The starting design was a nanobody modelled against a MIP18 family-like domain-containing protein from Hyphomicrobiales, with all three CDR loops touching the target.

Starting nanobody: EVQLVESGGRLVRTGGSLRLSCAASGYTISHYTVGWFRQAPGKEREVVAAINGILGRTWYADSVKGRFTISRDNAKNTVYLQMNSLKPEDTAVYYCARARYRDTFYDPYGLYDYWGQGTQVTVSS

Target: MREAFQQAEVIERIRQQLSSVIDPEIGRGIVEMGLIYLIEAGPAGDVHIMMTTTTKGCPASAFLADAVRACAGSVIGVTNVDVELTYDPPWNPSMMAP

Here is the predicted structure of the unmutated complex.
Amino acid sequence: MREAFQQAEVIERIRQQLSSVIDPEIGRGIVEMGLIYLIEAGPAGDVHIMMTTTTKGCPASAFLADAVRACAGSVIGVTNVDVELTYDPPWNPSMMAP
Amino acid sequence: EVQLVESGGRLVRTGGSLRLSCAASGYTISHYTVGWFRQAPGKEREVVAAINGILGRTWYADSVKGRFTISRDNAKNTVYLQMNSLKPEDTAVYYCARARYRDTFYDPYGLYDYWGQGTQVTVSS
Repeated sequence: MREAFQQAEVIERIRQQLSSVIDPEIGRGIVEMGLIYLIEAGPAGDVHIMMTTTTKGCPASAFLADAVRACAGSVIGVTNVDVELTYDPPWNPSMMAP
Repeated sequence: EVQLVESGGRLVRTGGSLRLSCAASGYTISHYTVGWFRQAPGKEREVVAAINGILGRTWYADSVKGRFTISRDNAKNTVYLQMNSLKPEDTAVYYCARARYRDTFYDPYGLYDYWGQGTQVTVSS
């Protein structure tokens, strides 16, 4: 339980860092837009992030994934970041923060 | 307004089964993580299971793994906790709670903003 709580703090710091990453097509933060589906962290600092883009095949998707990886990797305690793009489920506007 | 209402708690014998329901209103359950928590007399509230809203991935506490199953029915806007092989130590008030954020992760403490009133589960010897 204590280990899960410490991992949750790392995840929250990653989420805070990711808030600065902007979707170049929309001009809004990817966290606000609901593009981050999952952040998981293991006890060794291994992080897995599942994310999406507003449309499948977006030319910026690799650049966004790289930005997310770099941003999450800057958090103290993170040793490895794996970013997975997924379109299941496909993104829709109702996923945006109100 | 966001509301969560638990139901299904009752007295059952050791080894028995019970399904709890968490009926949600005011939001769509497919957008937020929902966790099931429990609190026994004199103990702190603990998370037992969670289901991610967007992905539908599940998490379980070690104490209930293999015995409890969290699931949901998006059409009924309801999350369930199927509890099998019940033990006296499972006796508690069970609560469901909705996570604060859509980009949810498993955080059993501090990030759940909406709570039900609880339903009592009692497991007799």

Nothing was measured: every structure and outcome here was computed. Numbering is sequential along each chain and follows no antibody scheme, and all mutations were in the nanobody.

In CDR1, His31 rested on target Ser94. In CDR2, Ile54 and Leu55 covered a largely hydrophobic patch of target Tyr37, Leu38, Met50 and Pro89, while Arg57 formed a salt bridge with target Glu40. In CDR3, Tyr101 and Asp103 met target Arg15, Arg102 reached target Ser94 and Met95, and Asp107 and Tyr109 lay on the target helix bearing Phe5 and Ala8.

Step 1 changed isoleucine 54 to valine in CDR2, and predicted binding was essentially unchanged. Valine packed against target Tyr37 and Pro89 as isoleucine had, suggesting that the extra carbon added little. The starting design remained the running best.

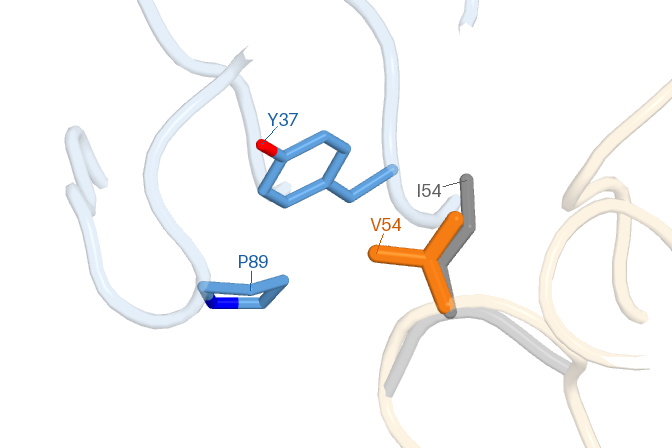
Isoleucine 54 (old side chain, gray) to valine (new, orange), with target Tyr37 and Pro89 in blue. Here and below, any dashes link polar atoms that lie close in one sampled model; a bond that most other predictions lack is treated as absent in the text.

Step 2, isoleucine 54 to leucine, was disfavored by the calculation. Where isoleucine had sat on target Tyr37 and Pro89, leucine could not be placed reliably. Since valine was tolerated, the site may prefer a side chain that branches next to the backbone. Ile54 stayed.

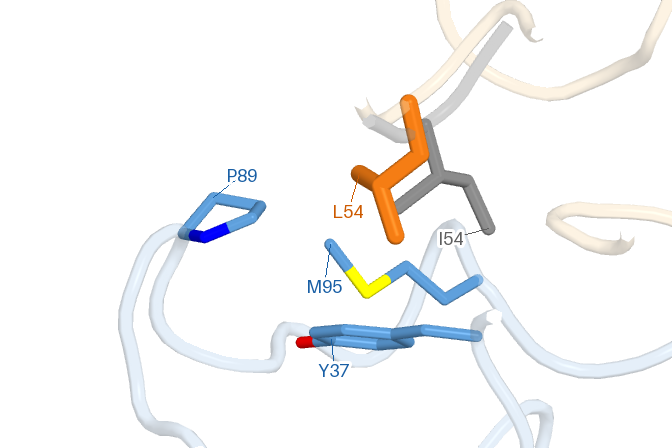
Isoleucine 54 to leucine, with target Tyr37, Pro89 and Met95.

In step 3, mutating tyrosine 101 to leucine in CDR3 gave a poorer predicted binder. Tyrosine had lain against target Arg15, whereas the leucine variant's pose was uncertain. An aromatic ring may suit arginine's flat, charged end better than an aliphatic chain does. Tyr101 was retained.

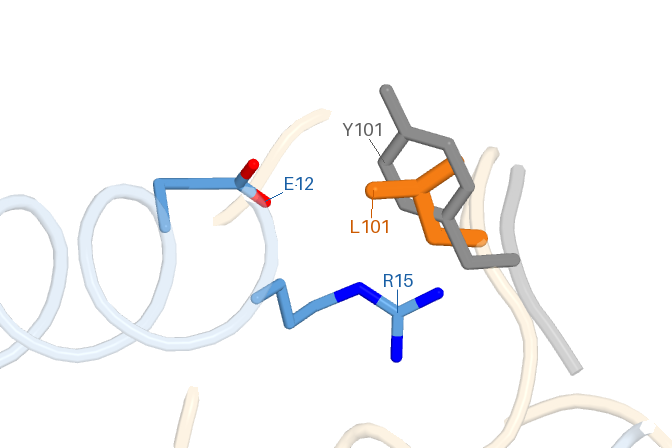
Tyrosine 101 to leucine, with target Glu12 and Arg15.

Step 4 took threonine 104 to tyrosine in CDR3 and left predicted binding about level. Threonine had only grazed target Tyr37 and Leu38, and the ring found no lasting partner. Binder Arg102 gained a hydrogen bond to the backbone of target Met96 without evident benefit, and the mutation was dropped.

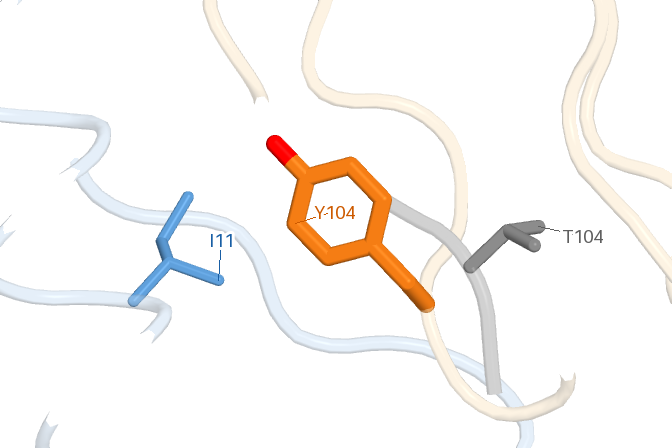
Threonine 104 to tyrosine, with target Ile11.

Step 5, phenylalanine 105 to asparagine in CDR3, was neither favored nor disfavored by the calculation. Phenylalanine had brushed target Leu38 and Ile39; asparagine hydrogen-bonded to the Ile39 backbone and packed against target Glu40. Binder Arg102 also bonded to the target's Met96 backbone, but binder Arg57 lost its packing on target Leu38 and its salt bridge to Glu40. Gains and losses may have cancelled, and the running best stood.

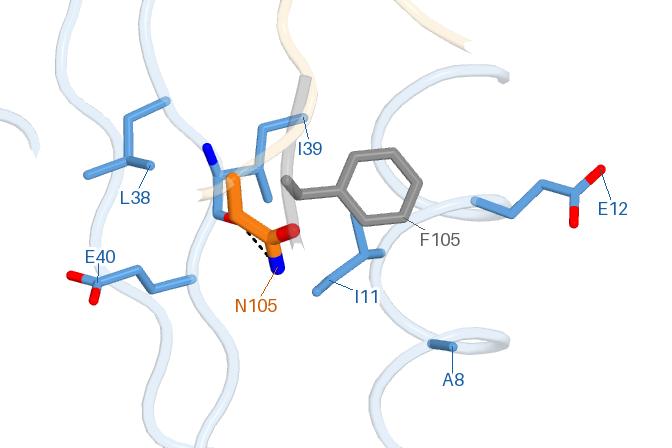
Phenylalanine 105 to asparagine, with target Ala8, Ile11, Glu12, Leu38, Ile39 and Glu40.

Step 6 changed leucine 55 to methionine in CDR2, with little effect on predicted binding. Methionine kept contact with target Tyr37 and Met50 but not Leu38, so a flexible hydrophobic chain appeared adequate here. It was not carried forward.

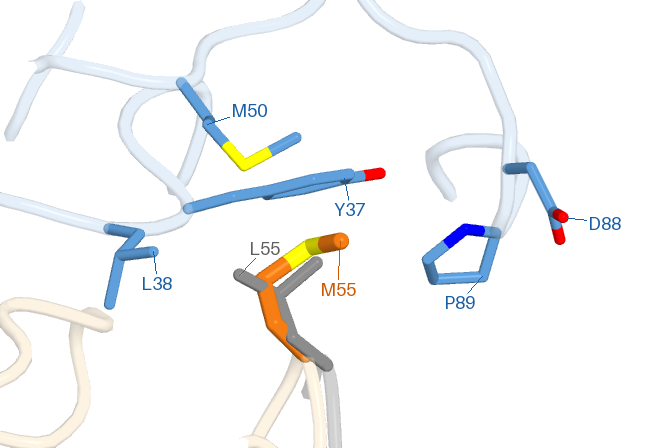
Leucine 55 to methionine, with target Tyr37, Leu38, Met50, Asp88 and Pro89.

Step 7 combined histidine 31 to leucine in CDR1 with phenylalanine 105 to leucine in CDR3, and the pair was predicted to strengthen binding greatly. Residue 31 moved from target Ser94 to Met95, a natural hydrophobic partner for leucine. Residue 105 stayed peripheral, skimming target Leu38 and Glu40 instead of Leu38 and Ile39, while binder Arg57 lost its hold on target Leu38 and Glu40. Nonpolar packing at 31 or reduced bulk at 105 could have helped, but neither mutation was tried alone. Both entered the running best.

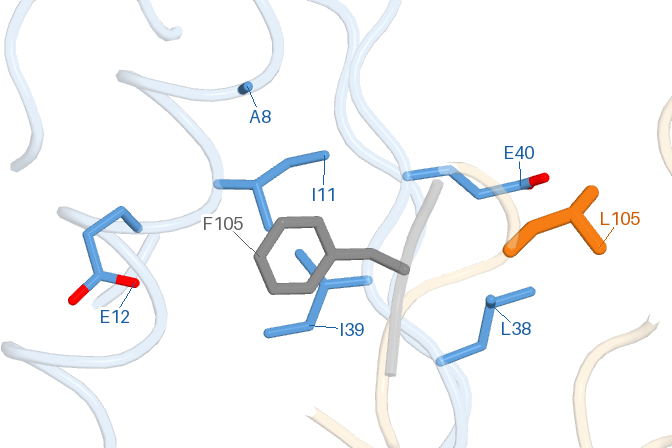
Phenylalanine 105 to leucine, with target Ala8, Ile11, Glu12, Leu38, Ile39 and Glu40.

In step 8, leucine 105 to tyrosine sharply reduced predicted binding. Tyrosine packed against target Leu38, which leucine had only skimmed, and binder Asp103 gained packing on target Arg15. These added contacts did not explain the loss, though a large ring may fit poorly beside this target strand. Leu105 was kept.

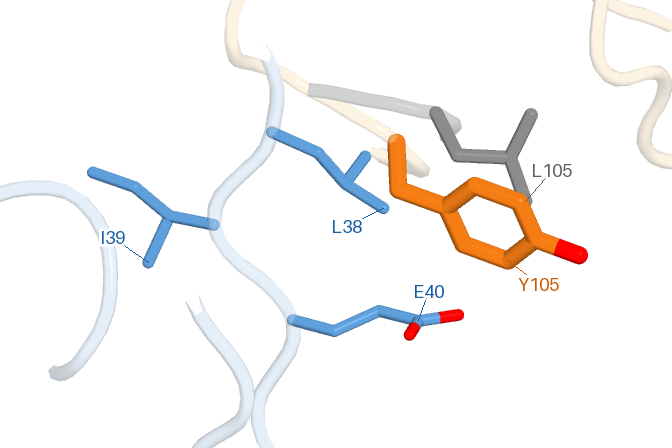
Leucine 105 to tyrosine, with target Leu38, Ile39 and Glu40.

Step 9, aspartate 103 to methionine in CDR3, was predicted to destabilize the complex. Aspartate had formed a salt bridge with target Arg15, packed against target Leu38 and Ile39, and shared a backbone-to-backbone hydrogen bond with Ile39. Methionine touched target Arg15, Ile36 and Ile39 but made neither polar link, and binder Tyr109 lost contact with target Phe5. Packing apparently could not replace those links, and Asp103 remained.

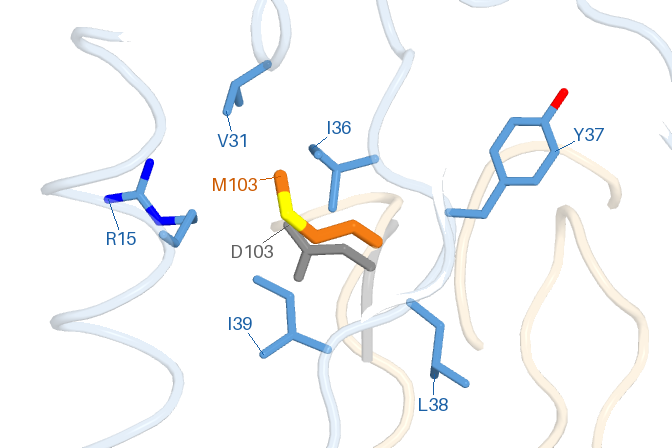
Aspartate 103 to methionine, with target Arg15, Val31, Ile36, Tyr37, Leu38 and Ile39.

Step 10 mutated asparagine 52 to aspartate in CDR2 and produced a far poorer predicted binder. Asparagine had hydrogen-bonded to the backbone of target Tyr37, a residue that aspartate hardly reached. An amide can donate a hydrogen bond and a carboxylate cannot, so the swap probably broke that link and left a charge unpaired. Asn52 stayed.

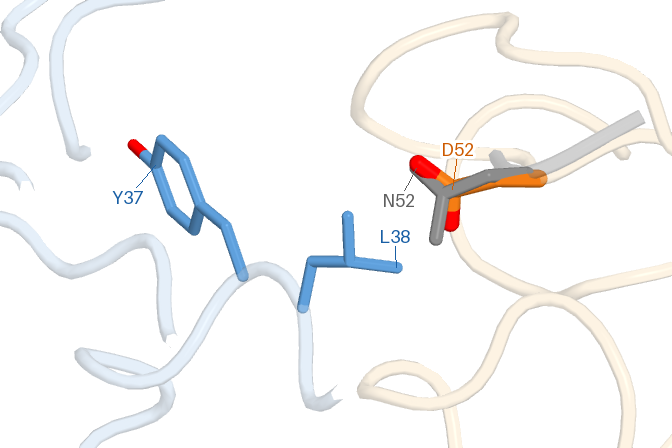
Asparagine 52 to aspartate, with target Tyr37 and Leu38.

With step 11, leucine 55 to valine, predicted binding improved. Valine preserved the packing on target Tyr37, Leu38 and Met50, and binder Arg57 regained its contact with target Leu38 and its salt bridge to Glu40. Being shorter than leucine or methionine, valine may have let CDR2 settle more closely. This variant became the running best.

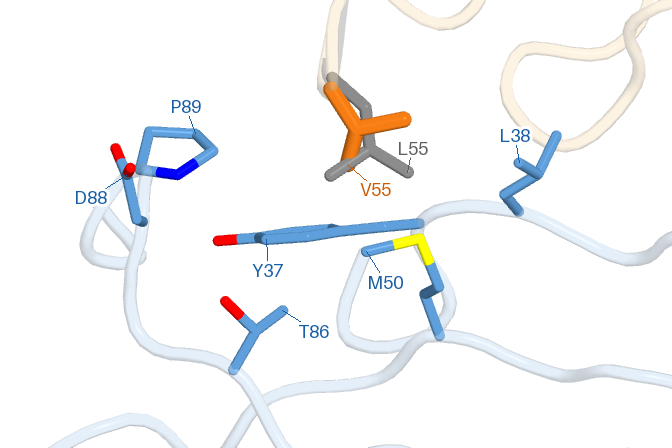
Leucine 55 to valine, with target Tyr37, Leu38, Met50, Thr86, Asp88 and Pro89.

Step 12, threonine 33 to alanine in CDR1, was predicted to weaken binding. Neither residue touched the target consistently, so the contacts offered no explanation; threonine might help support the loops. Thr33 was retained.

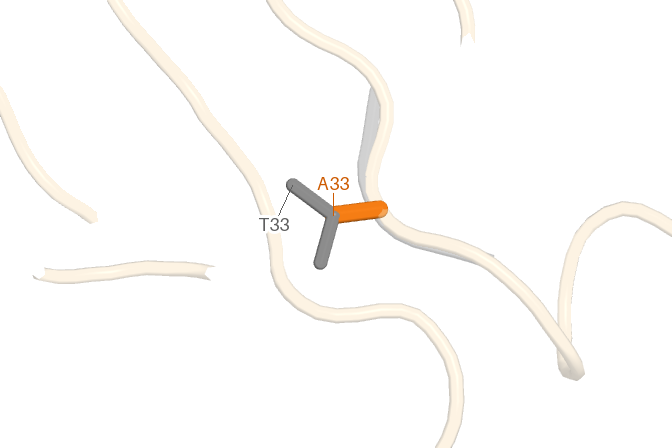
Threonine 33 to alanine, with no target residue near enough to draw.

Step 13 changed tyrosine 109 to glutamate in CDR3 and was favored by the calculation. Tyrosine had rested on target Ala4 and Phe5, while glutamate made no persistent contact. Instead, binder Pro108 gained packing against target Phe5 and Ala8, suggesting that removing the ring let the loop sit differently on this helix. Glu109 was carried forward.

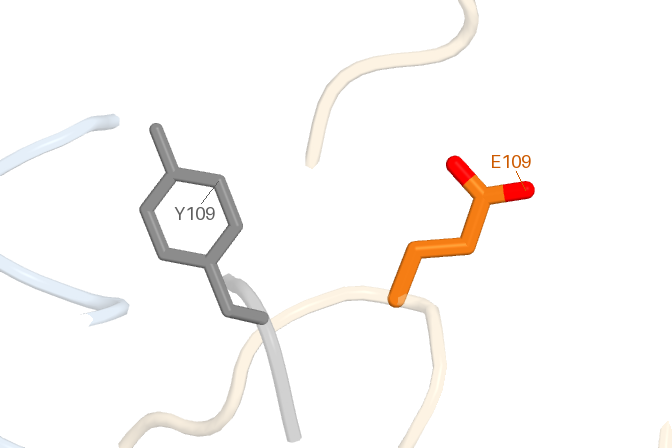
Tyrosine 109 to glutamate, with the old binder overlaid on the new pose and no target residue near enough to draw.

In step 14, aspartate 107 to alanine in CDR3 left predicted binding much the same. Aspartate was by then only glancing off target Ala8, and alanine had no stable contact, so little seemed to depend on this side chain. The running best kept Asp107.

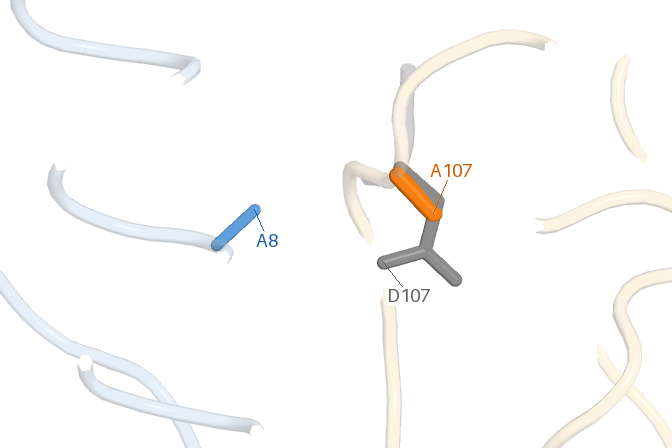
Aspartate 107 to alanine, with target Ala8.

Step 15, valine 34 to threonine in CDR1, yielded a better predicted binder. Neither side chain engaged the target steadily, leaving the gain unexplained by contacts. Threonine has valine's shape with a hydroxyl replacing a methyl, and may have acted through the nanobody's own structure. Thr34 joined the running best.

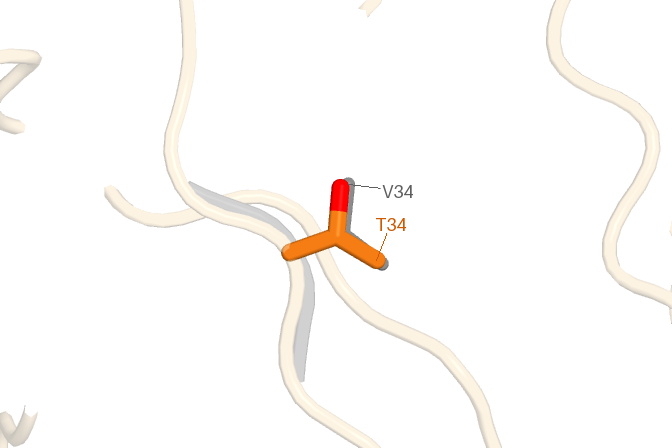
Valine 34 to threonine, with no target residue within drawing range.

Step 16 took proline 108 to isoleucine in CDR3 and was strongly disfavored by the calculation. Packing shifted from target Phe5 and Ala8 to Ala4 and Phe5. Binder Tyr106 left target Ala4 and hydrogen-bonded to target Arg15, while binder Thr104 gained a hydrogen bond to the target's Ile39 backbone. Proline's rigid ring may have held a loop shape worth more than the new bonds. Pro108 stayed.

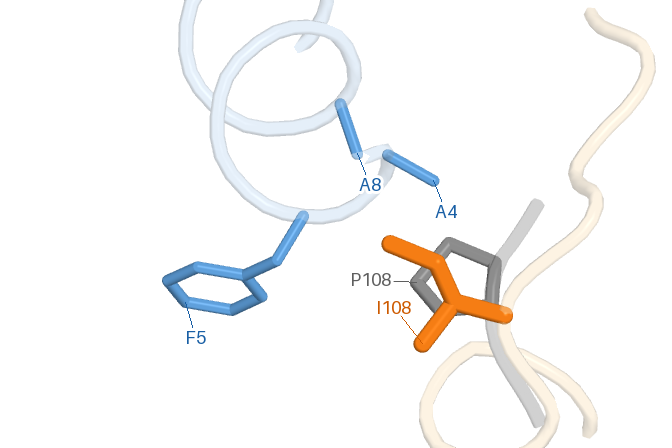
Proline 108 to isoleucine, with target Ala4, Phe5 and Ala8.

The overall best was the design from step 15, carrying Leu31, Thr34, Val55, Leu105 and Glu109. It was a far better predicted binder than the start, and its interface was modelled with confidence.

Final nanobody: EVQLVESGGRLVRTGGSLRLSCAASGYTISLYTTGWFRQAPGKEREVVAAINGIVGRTWYADSVKGRFTISRDNAKNTVYLQMNSLKPEDTAVYYCARARYRDTLYDPEGLYDYWGQGTQVTVSS

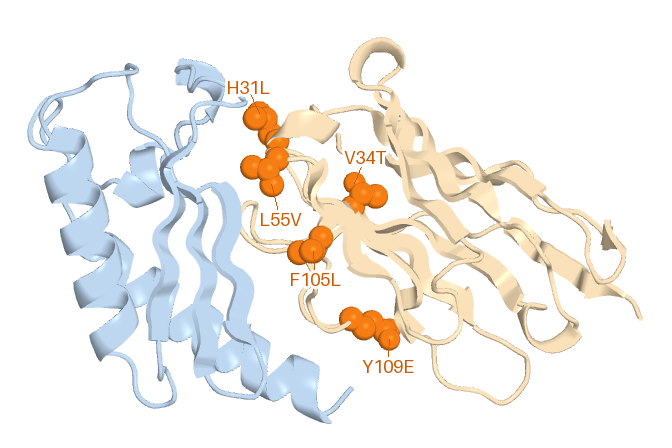
The whole final complex, with the target pale blue, the binder pale orange and side chains that differ from the start as orange spheres.

Against this target, the predictions favored compact, beta-branched hydrophobic residues on its Tyr37, Leu38, Met50 and Pro89 patch: isoleucine or valine at binder position 54, and valine at 55. They favored specific polar partners alongside, with Asn52 bonding to the target's Tyr37 backbone and Asp103 engaging target Arg15 and the Ile39 backbone. An aromatic Tyr101 lay on target Arg15 and hydrogen-bonded to target Glu12, and a rigid Pro108 met target Phe5 and Ala8. Binder Arg57, Arg102 and Tyr106 added contacts with target Glu40, the Met95 backbone and Ala4, respectively, though none was itself varied.

Leucines at binder positions 31 and 105 were favored as a pair, the former resting on target Met95. So were Thr33, Thr34 and Glu109 individually, despite lacking steady target contacts. The predictions argued against leucine at 54 or 101, aspartate at 52, methionine at 103, tyrosine at 105 and isoleucine at 108, even where the replacement brought new contacts.